# Nanobody substitutions at the surface of an Acidobacteriota glutaredoxin family protein

The surface that the nanobody covers on this glutaredoxin family protein from Acidobacteriota runs from a loop near the N-terminus, across several strands, to a helical stretch rich in charged side chains. CDR2 lies along the N-terminal loop and the strands, while CDR1 and CDR3 reach both the strands and the helical stretch. All structures here, and all judgments of whether a substitution strengthens, weakens or maintains binding, are computed rather than measured.

Target sequence: MKRGTRAPGAGADNLKLTTKPHVIFYTKPGCHLCEDARREIERAGCPGQFTFEEVNILSDPELQRRYGVDIPVVLINGTHAFKHQLTSKDFRRAIRRFS

Starting nanobody: QVQLVESGGGLVQAGGSLRLSCAASGRTRHLIFMGWYRQAPGKQRELVAAILLGGGTAYGDFVKGRFTISRGNAKNTVYLQMNSLSVEDTAVYYCAAAYEAKFGASWDSEEGYDYWGQGTQVTVSS

Modelled complex:
């Protein structure tokens, strides 16, 4: 019996986007894995299909504490999508799930 | 590091409306989502609505179009417009905010949130 909160699968199905999926990319200067991840995102062939925000974790001690050993970290619509690395194929698939 | 203060609760007749507000202060620049949860007497706390940094919104199934979550111009304030209230909506309503996405948990679970307000009582009379 459901407890009256949400149906199974309610996360993605219940989410209403205003325009496009929103991507947050956590990085820092000098991070080679982050540069690799950025290149994979650019190569995914999804221009215009998502909004993008890059966050330098050095700007906030709390972000450094939370993400410092995990970067690059990629969120899509507030959900943890990738860390350490990603491929263009997997990124494209992730964007399509939210489109 | 983030403080959340709810306001706007109170007593309302069934069929009526209330607007809840949640003001976030402190290190709010990098919050990734905020939400409203509620807990009725004898029940588990449940998601009412969530709003993501990019503007996406989600609602608990019981909302059925009656409530709307929105963000203020400064984006440090979140509102919950509650219409067509019924006695079943009587609960303490909590504002919550997330600074970090957690593996296995997000805006749709309590574990996804880092900060919680003290709660504001909503009482719907018949």
């Amino acid at each position: 019996m459901k407890r009256g909160t949400r149906a199974p699968g309610a996360g993605a199905d219940n989410l209403k986007l205003t325009t496009k999926p929103h991507v947050i990319f956590y990085t820092k200067p000098g991070c080679h894995l982050c540069e690799d991840a950025r290149r994979e995102i650019e190569r995914a062939g999804c221009p215009g299909q998502f909004t993008f925000e890059e966050v330098n974790i050095l700007s906030d001690p709390e972000l450094q504490r939370r993400y410092g050993v995990d970067i690059p970290v990629v969120l899509i619509n507030g959900t943890h999508a990738f860390k350490h690395q990603l491929t263009s194929k997997d990124f494209r698939r992730a964007i399509r799930r939210f489109s | 590091q983030v403080q959340l203060v709810e306001s706007g609760g109170g007593l309302v007749q069934a069929g009526g409306s209330l607007r809840l507000s949640c003001a976030a202060s402190g290190r709010t620049r990098h919050l990734i989502f905020m939400g409203w949860y509620r807990q009725a007497p004898g029940k588990q706390r449940e998601l009412v609505a969530a709003i993501l940094l990019g503007g996406g919104t989600a609602y608990g199934d019981f909302v059925k179009g009656r409530f709307t979550i929105s963000r203020g111009n400064a984006k440090n304030t979140v509102y919950l417009q509650m219409n067509s209230l019924s006695v079943e909506d009587t609960a303490v309503y909590y504002c919550a905010a997330a600074y970090e996405a957690k593996f296995g948990a997000s805006w749709d679970s309590e574990e996804g949130y880092d900060y919680w307000g003290q709660g504001t009582q909503v009482t719907v009379s018949s």

Numbering is sequential along each chain and follows no antibody scheme. Each trial makes a substitution in the incumbent, the best design up to that point, and is compared with it. Substituted residues always belong to the binder.

## CDR2 at the target's loops, CDR3 at the helix

In trial 1, Leu52→Tyr is computed to be unfavorable, and the starting design remains the incumbent. Leu52, in CDR2, rests against the target's loop residues Leu15 and Asn77. The tyrosine variant has no reliably predicted binding position, so its contacts cannot be read. A plausible inference is that the long aromatic side chain fits poorly in a space that suits leucine.

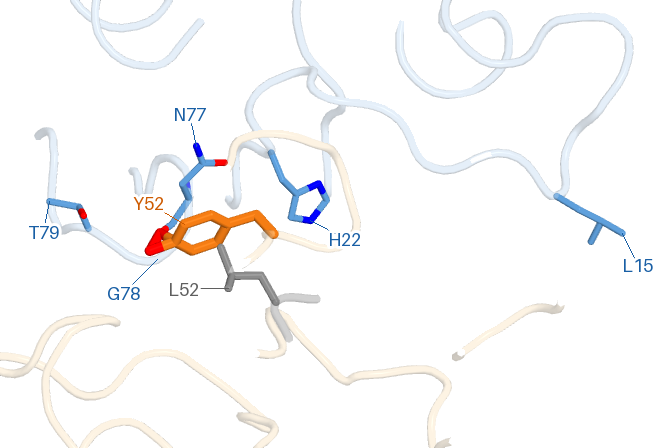
Leu52→Tyr, with the old side chain in gray, the new one in orange and target residues including Leu15, His22 and Asn77 in blue. Throughout, dashed lines are the polar contacts of just the one model drawn; the text goes by what most predictions agree on, which may be fewer bonds.

Trial 2, Glu100→Val, is computed to be favorable and gives a new incumbent. The CDR3 glutamate lies against Arg66 and Tyr67 of the target helix and forms a salt bridge with Arg66. Valine gives up the bridge but keeps the packing, and the binder's Ser106 gains a hydrogen bond to target Thr79. The ion pair may be worth less than the cost of partly removing a carboxylate from water, a cost that valine avoids.

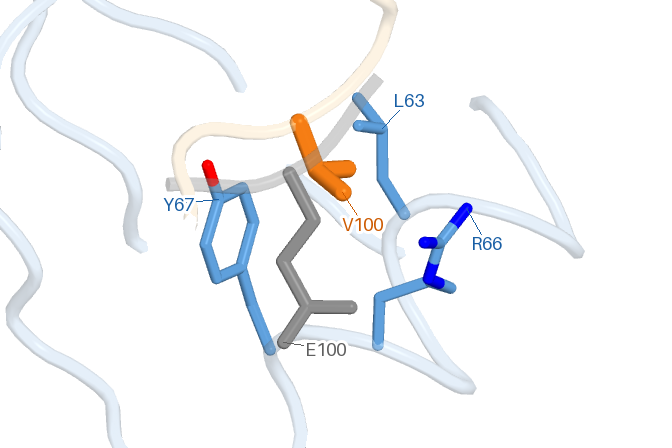
Glu100→Val beside target Leu63, Arg66 and Tyr67.

Ala101→Asp, in trial 3, is computed to be favorable and is carried forward with Val100. The alanine touches target Leu75 and His80, and its backbone hydrogen-bonds to Tyr67. Aspartate keeps these contacts and adds a salt bridge and a backbone hydrogen bond to target Arg66, plus side-chain hydrogen bonds to Tyr67 and His80. Elsewhere, binder Ile32 gains contact with target Ile24, while binder Asp114 comes near the like-charged target Glu62. The new polar network probably outweighs that repulsion, since the carboxylate at 101 finds both a countercharge and hydrogen-bond partners.

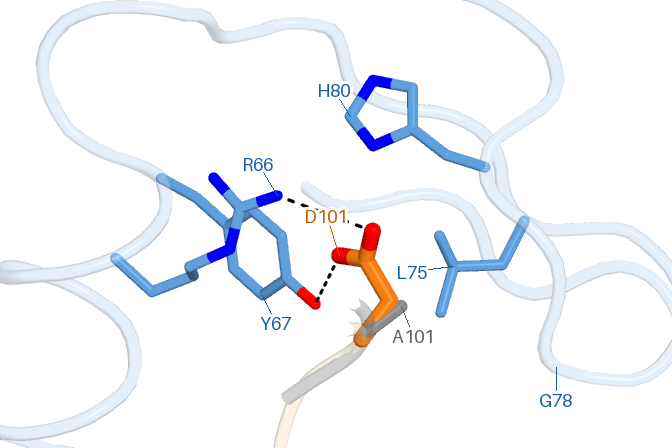
Ala101→Asp among target Arg66, Tyr67, Leu75 and His80.

## The N-terminal loop and the strands

For trial 4, Trp107→Val, the computed outcome is strongly unfavorable, so tryptophan stays. In the incumbent this CDR3 residue leans on Leu15 in the target's N-terminal loop. With valine, the nanobody cannot be placed on the target with confidence. The short side chain presumably lacks the reach and broad surface with which the indole ring covers the loop.

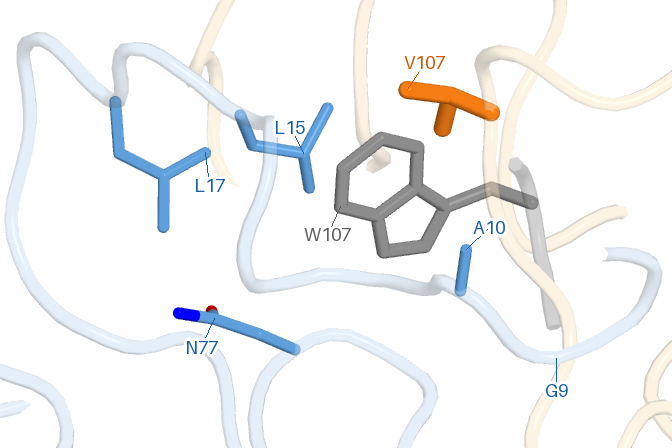
Trp107→Val near target Leu15, Leu17 and Asn77.

Trial 5 makes Ile32→Asp in CDR1, which is computed to be strongly unfavorable and is dropped. Isoleucine sits against the target's Ile24 and Leu75, a hydrophobic patch on the strands. No dependable complex emerges for the aspartate variant. The likely penalty is a charge pressed against hydrocarbon side chains that offer nothing in place of its water shell.

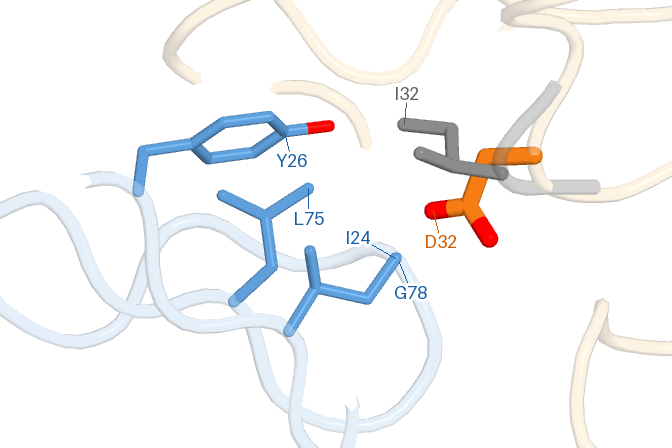
Ile32→Asp facing target Ile24, Tyr26 and Leu75.

With Leu53→Arg, trial 6 is computed to be favorable, and the variant becomes the incumbent. The CDR2 leucine contacts target His22 and Ile24. Arginine instead lies along the target's Glu53, also a strand residue, and forms a salt bridge with it. The close approach of binder Asp114 to target Glu62 disappears as well. The gain plausibly comes from a side chain long enough to reach an opposite charge while still providing some packing.

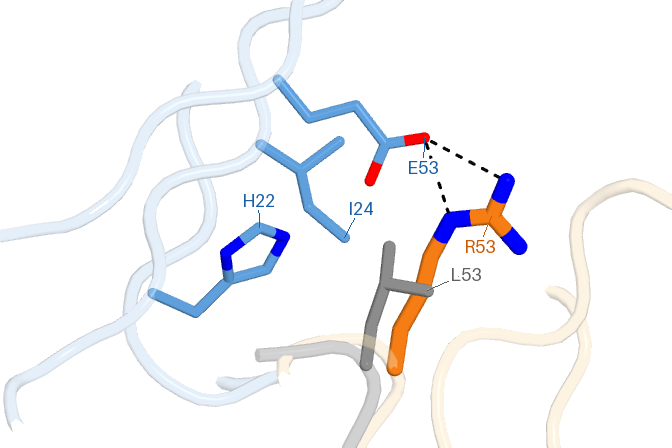
Leu53→Arg with the target's His22, Ile24 and Glu53.

In trial 7, Gly55→Tyr is computed to be unfavorable by a wide margin, and glycine is retained. This CDR2 position has no persistent target contact, and the variant yields no trustworthy binding geometry, so contacts do not explain the result. The loop may need a backbone conformation that glycine adopts easily, or there may be no room for a ring.

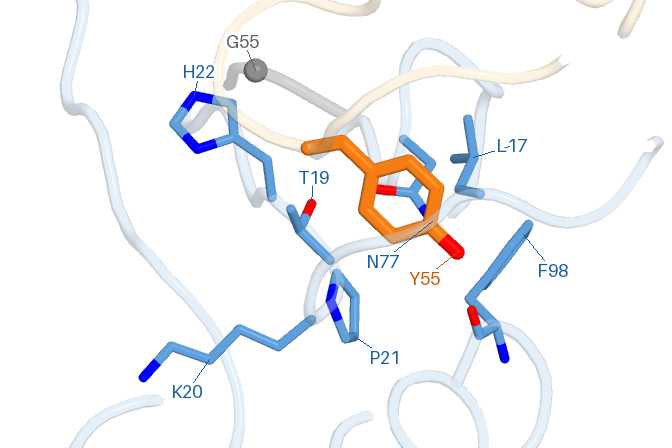
Gly55→Tyr, with the variant superimposed on the earlier design's pose, near target Leu17, Thr19, Lys20, Pro21 and His22.

## The helix face and the CDR2 loop

Trial 8, Val100→Asp, is computed to be strongly unfavorable, leaving valine in place. Aspartate still lies against target Arg66 and Tyr67 and adds a salt bridge to Arg66. However, the binder's neighboring Asp101 loses its side-chain hydrogen bonds to target Tyr67 and His80 and bonds to the His80 backbone instead. Adjacent carboxylates may repel each other and compete for the same arginine, unsettling the surrounding network.

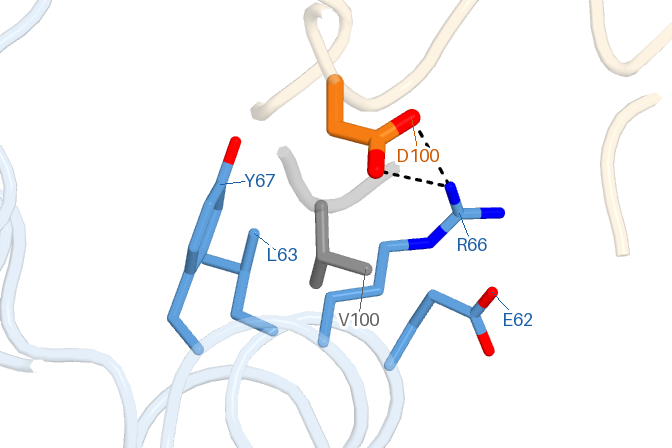
Val100→Asp beside target Glu62, Leu63, Arg66 and Tyr67.

Val100→Thr is computed to be neutral in trial 9, and the incumbent keeps valine. Threonine meets target Arg66 and Tyr67 just as valine does. The two residues are uncharged, similar in size and branched at the beta carbon, which suggests that the site accepts a hydroxyl group as long as the shape is preserved.

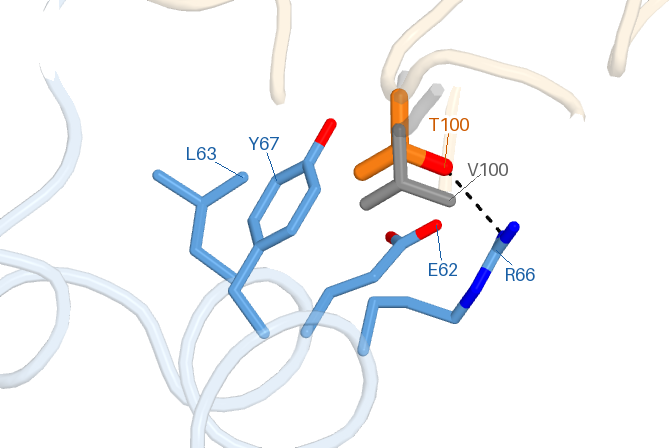
Val100→Thr with target Glu62, Leu63, Arg66 and Tyr67.

The computed effect of Val100→Arg, trial 10, is strongly unfavorable, and the substitution is discarded. Arginine still touches target Arg66, now placing positive charge next to positive charge, and the packing against Tyr67 is gone. Binder Tyr99 also stops packing against target Asp60, although binder Arg53 picks up target Ile24. Repulsion and a poorer fit along the helix probably both contribute.

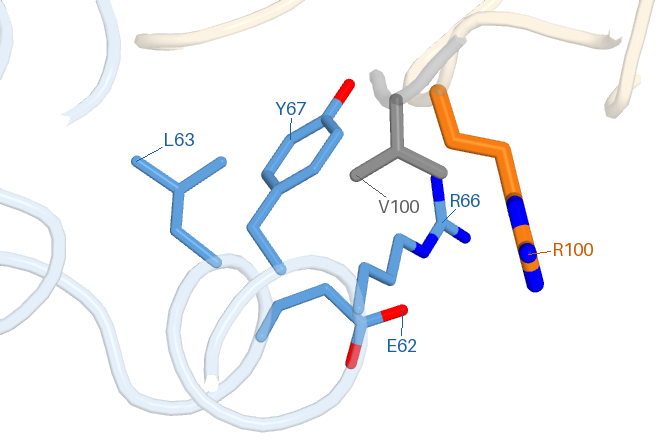
Val100→Arg next to target Glu62, Arg66 and Tyr67.

Trial 11 introduces Gly54→Asn in CDR2, which is computed to be neutral and is not adopted. Glycine only grazes target His22. Asparagine packs against it and hydrogen-bonds to target Thr19, Thr51 and the backbone of Lys20, while binder Asp101 loses its hydrogen bond to target His80. The added bonds may do little more than replace bonds to water, so a richer set of contacts need not mean stronger predicted binding.

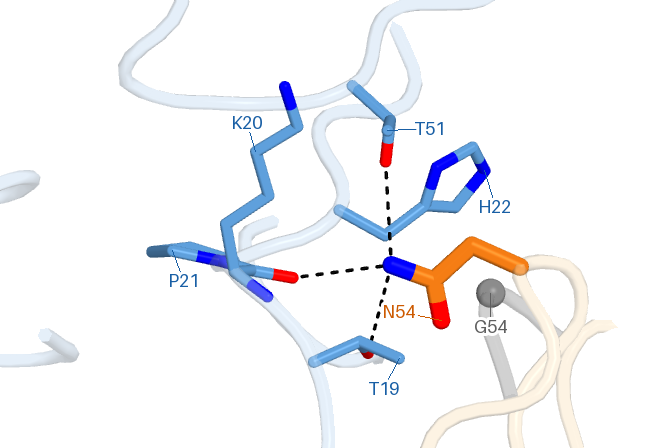
Gly54→Asn among target Thr19, Lys20, His22 and Thr51.

In trial 12, Val100→Glu restores the starting residue and is computed to be strongly unfavorable, so valine stays. Glutamate forms salt bridges with target Arg65 and Arg66, but it sits near the like-charged Glu62 and no longer packs against Tyr67. As with arginine, binder Tyr99 loses its packing against target Asp60 and binder Arg53 gains target Ile24. Taken together, the variants suggest that position 100 prefers a compact, uncharged side chain to a charge of either sign, even one that finds a partner.

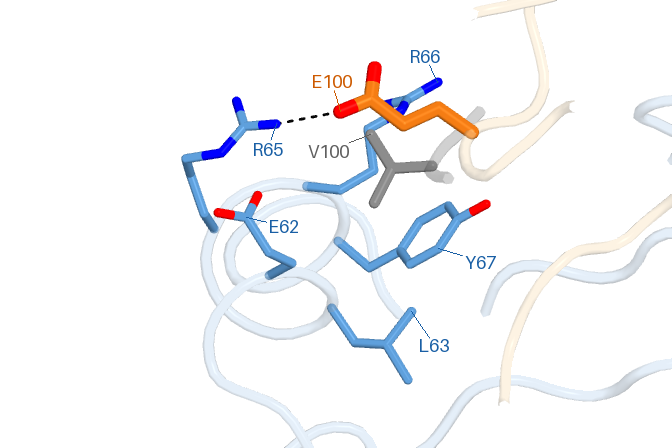
Val100→Glu beside target Glu62, Arg65, Arg66 and Tyr67.

## The surface around target Leu75 and Gly78

Trial 13, Ile32→Leu, is computed to be neutral, and isoleucine is kept. Both isomers rest on target Leu75 in this comparison, so the patch appears to tolerate a different branching pattern at the same size. Binder Asp101 loses its hydrogen bond to target His80, as in trial 11, again without an evident net cost.

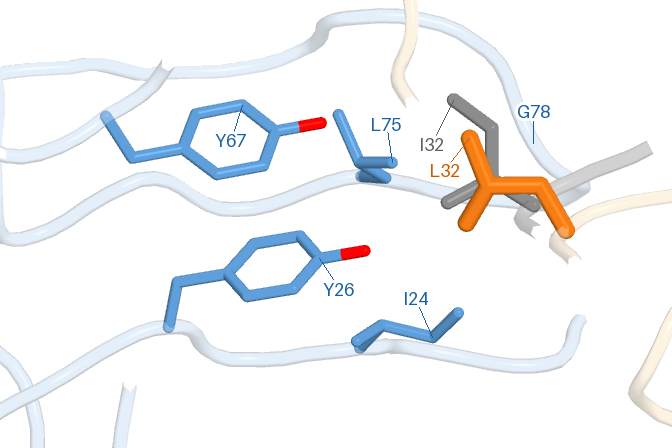
Ile32→Leu facing target Ile24, Tyr26, Tyr67 and Leu75.

For Phe33→Tyr in trial 14, the computed result is neutral and the incumbent is unchanged. Either ring at this CDR1 position lies against Gly78 in a target loop, where the absence of a side chain leaves the backbone open to a flat partner. The added hydroxyl makes no new contact, which fits the lack of effect.

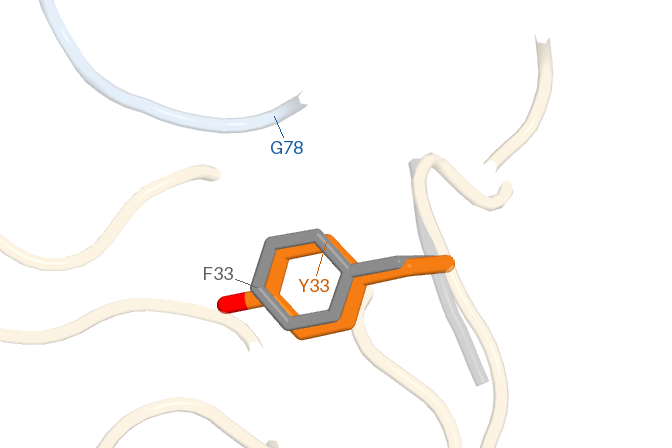
Phe33→Tyr next to target Gly78.

Asp101→Tyr, the substitution in trial 15, is computed to be unfavorable, and aspartate remains. Tyrosine keeps the backbone hydrogen bond to target Tyr67 and the contact with Leu75. It also spreads over target Gly78, Thr79 and Ala81 and hydrogen-bonds to the backbones of Ala7 and Thr79. Binder Phe103 gains target Ala81 and Lys83, and binder Trp107 gains target Gly11. Lost are the salt bridge and backbone bond to target Arg66 and the side-chain bonds to Tyr67 and His80. The wider footprint apparently does not repay the loss of that polar network.

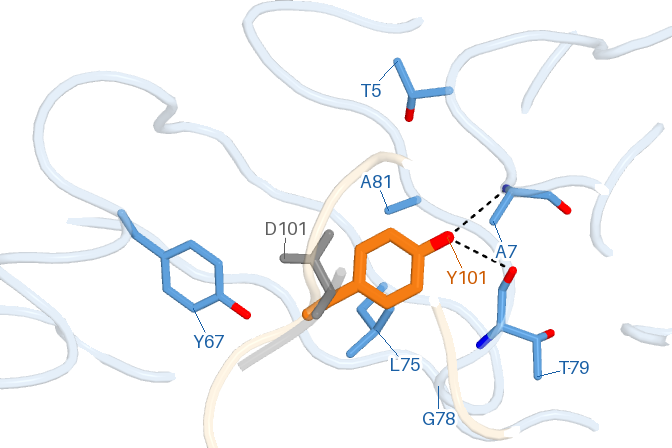
Asp101→Tyr among target Ala7, Tyr67, Leu75, Gly78, Thr79 and Ala81.

In trial 16, Ile32→Trp is computed to be strongly unfavorable and is set aside. Isoleucine contacts target Leu75, whereas the tryptophan variant has no well-defined placement on the target. Tryptophan is also hydrophobic, so its bulk is the likelier problem: the indole may hold CDR1 away from the strands.

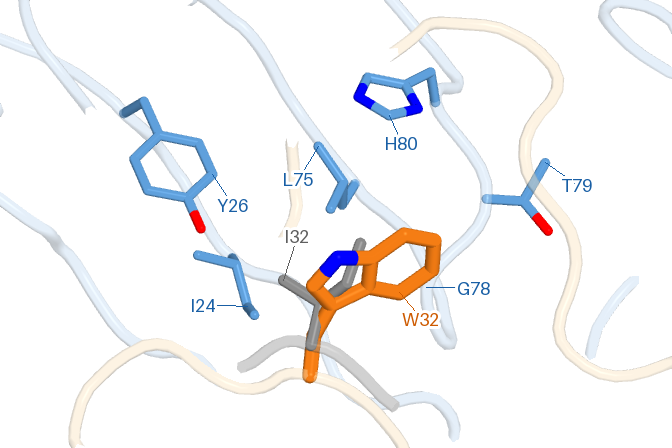
Ile32→Trp with target Ile24, Tyr26, Leu75 and His80.

Trial 17 makes Ile32→Phe, with a strongly unfavorable computed outcome that leaves isoleucine in place. The predicted complex is too uncertain to show what replaces the contact with target Leu75. With leucine tolerated, and aspartate, tryptophan and phenylalanine all heavily penalized, the simplest reading is a snug nonpolar site sized for an aliphatic side chain.

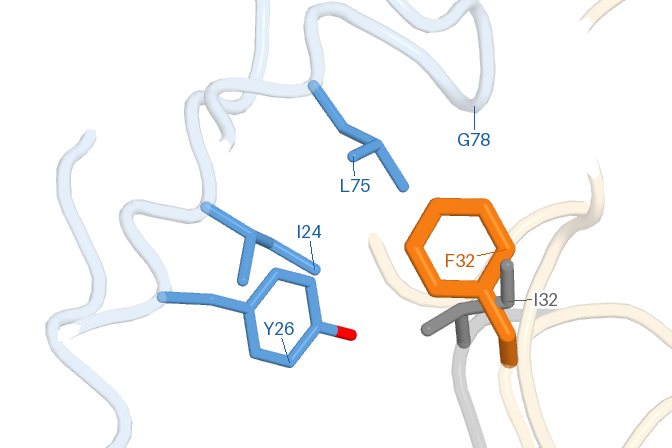
Ile32→Phe facing target Ile24, Tyr26, Leu75 and Gly78.

## The middle of CDR3

Phe103→Glu is computed to be favorable in trial 18 and enters the incumbent. Phenylalanine lies against target His80. Glutamate preserves that contact and adds a salt bridge to target Lys83, while binder Ser106 gains packing against target Thr79. The carboxylate also comes near the target's Asp70, but the pairing with lysine seems to outweigh that repulsion.

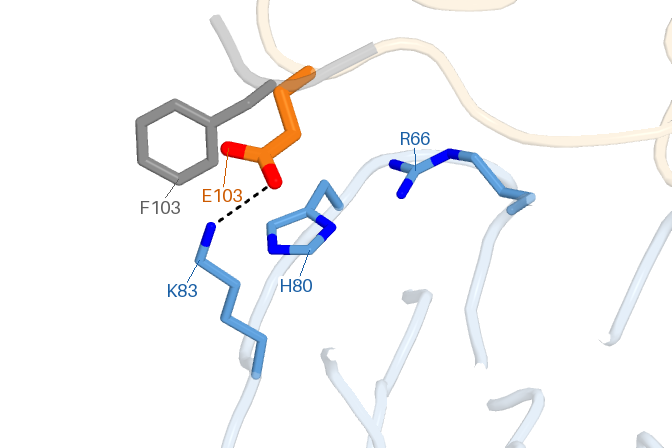
Phe103→Glu near target Arg66, His80 and Lys83.

In trial 19, Ser109→Thr is computed to be neutral, so serine stays. Neither residue holds a lasting contact with the target, and an extra methyl group away from the interface would be expected to matter little.

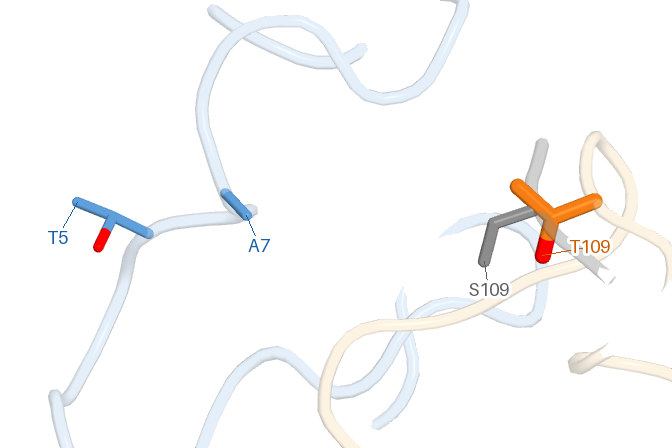
Ser109→Thr with target Thr5 and Ala7.

## The whole interface

The best design of the series carries Leu53→Arg + Glu100→Val + Ala101→Asp + Phe103→Glu. It is computed to be far more favorable than the starting nanobody, and its interface is predicted with confidence.

Final nanobody: QVQLVESGGGLVQAGGSLRLSCAASGRTRHLIFMGWYRQAPGKQRELVAAILRGGGTAYGDFVKGRFTISRGNAKNTVYLQMNSLSVEDTAVYYCAAAYVDKEGASWDSEEGYDYWGQGTQVTVSS

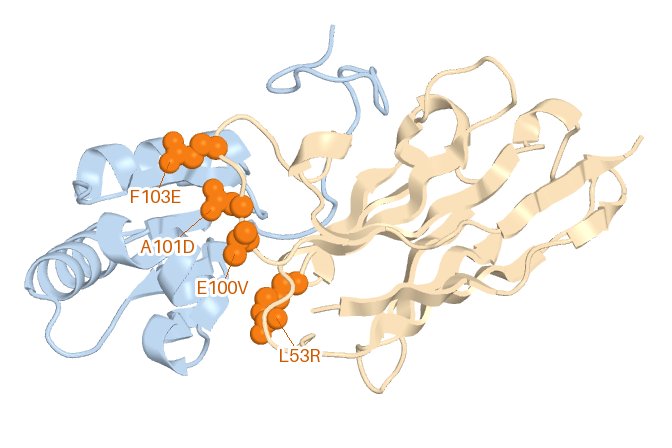
The whole final complex, with the target in pale blue, the binder in pale orange and the side chains that differ from the start as orange spheres.

Along the target's helical stretch, the predictions favor a compact, uncharged valine or threonine at binder position 100, packed against target Arg66 and Tyr67. Next to it they favor aspartate at 101, which engages target Arg66, Tyr67 and His80. The binder's Arg27, His30 and Tyr99, which are not varied here, complete this side around target Asp60. Charge is also favored where it reaches an opposite charge on the strands, with binder Arg53 meeting target Glu53 and binder Glu103 meeting target Lys83.

Over the nonpolar surface, the predictions favor isoleucine or leucine at binder position 32 against target Leu75, and accept phenylalanine or tyrosine at 33 over target Gly78. They also favor keeping the binder's Leu52 and Trp107 against the target's N-terminal loop and Asn77, and keeping glycine at 55.

They count against aspartate or a large aromatic ring at binder position 32, tyrosine at 52, 55 or 101, a side chain as small as valine at 107, and charge of either sign at 100. On this target, an added salt bridge or hydrogen bond is predicted to help when the side chain also fits its site and leaves the neighboring contacts intact.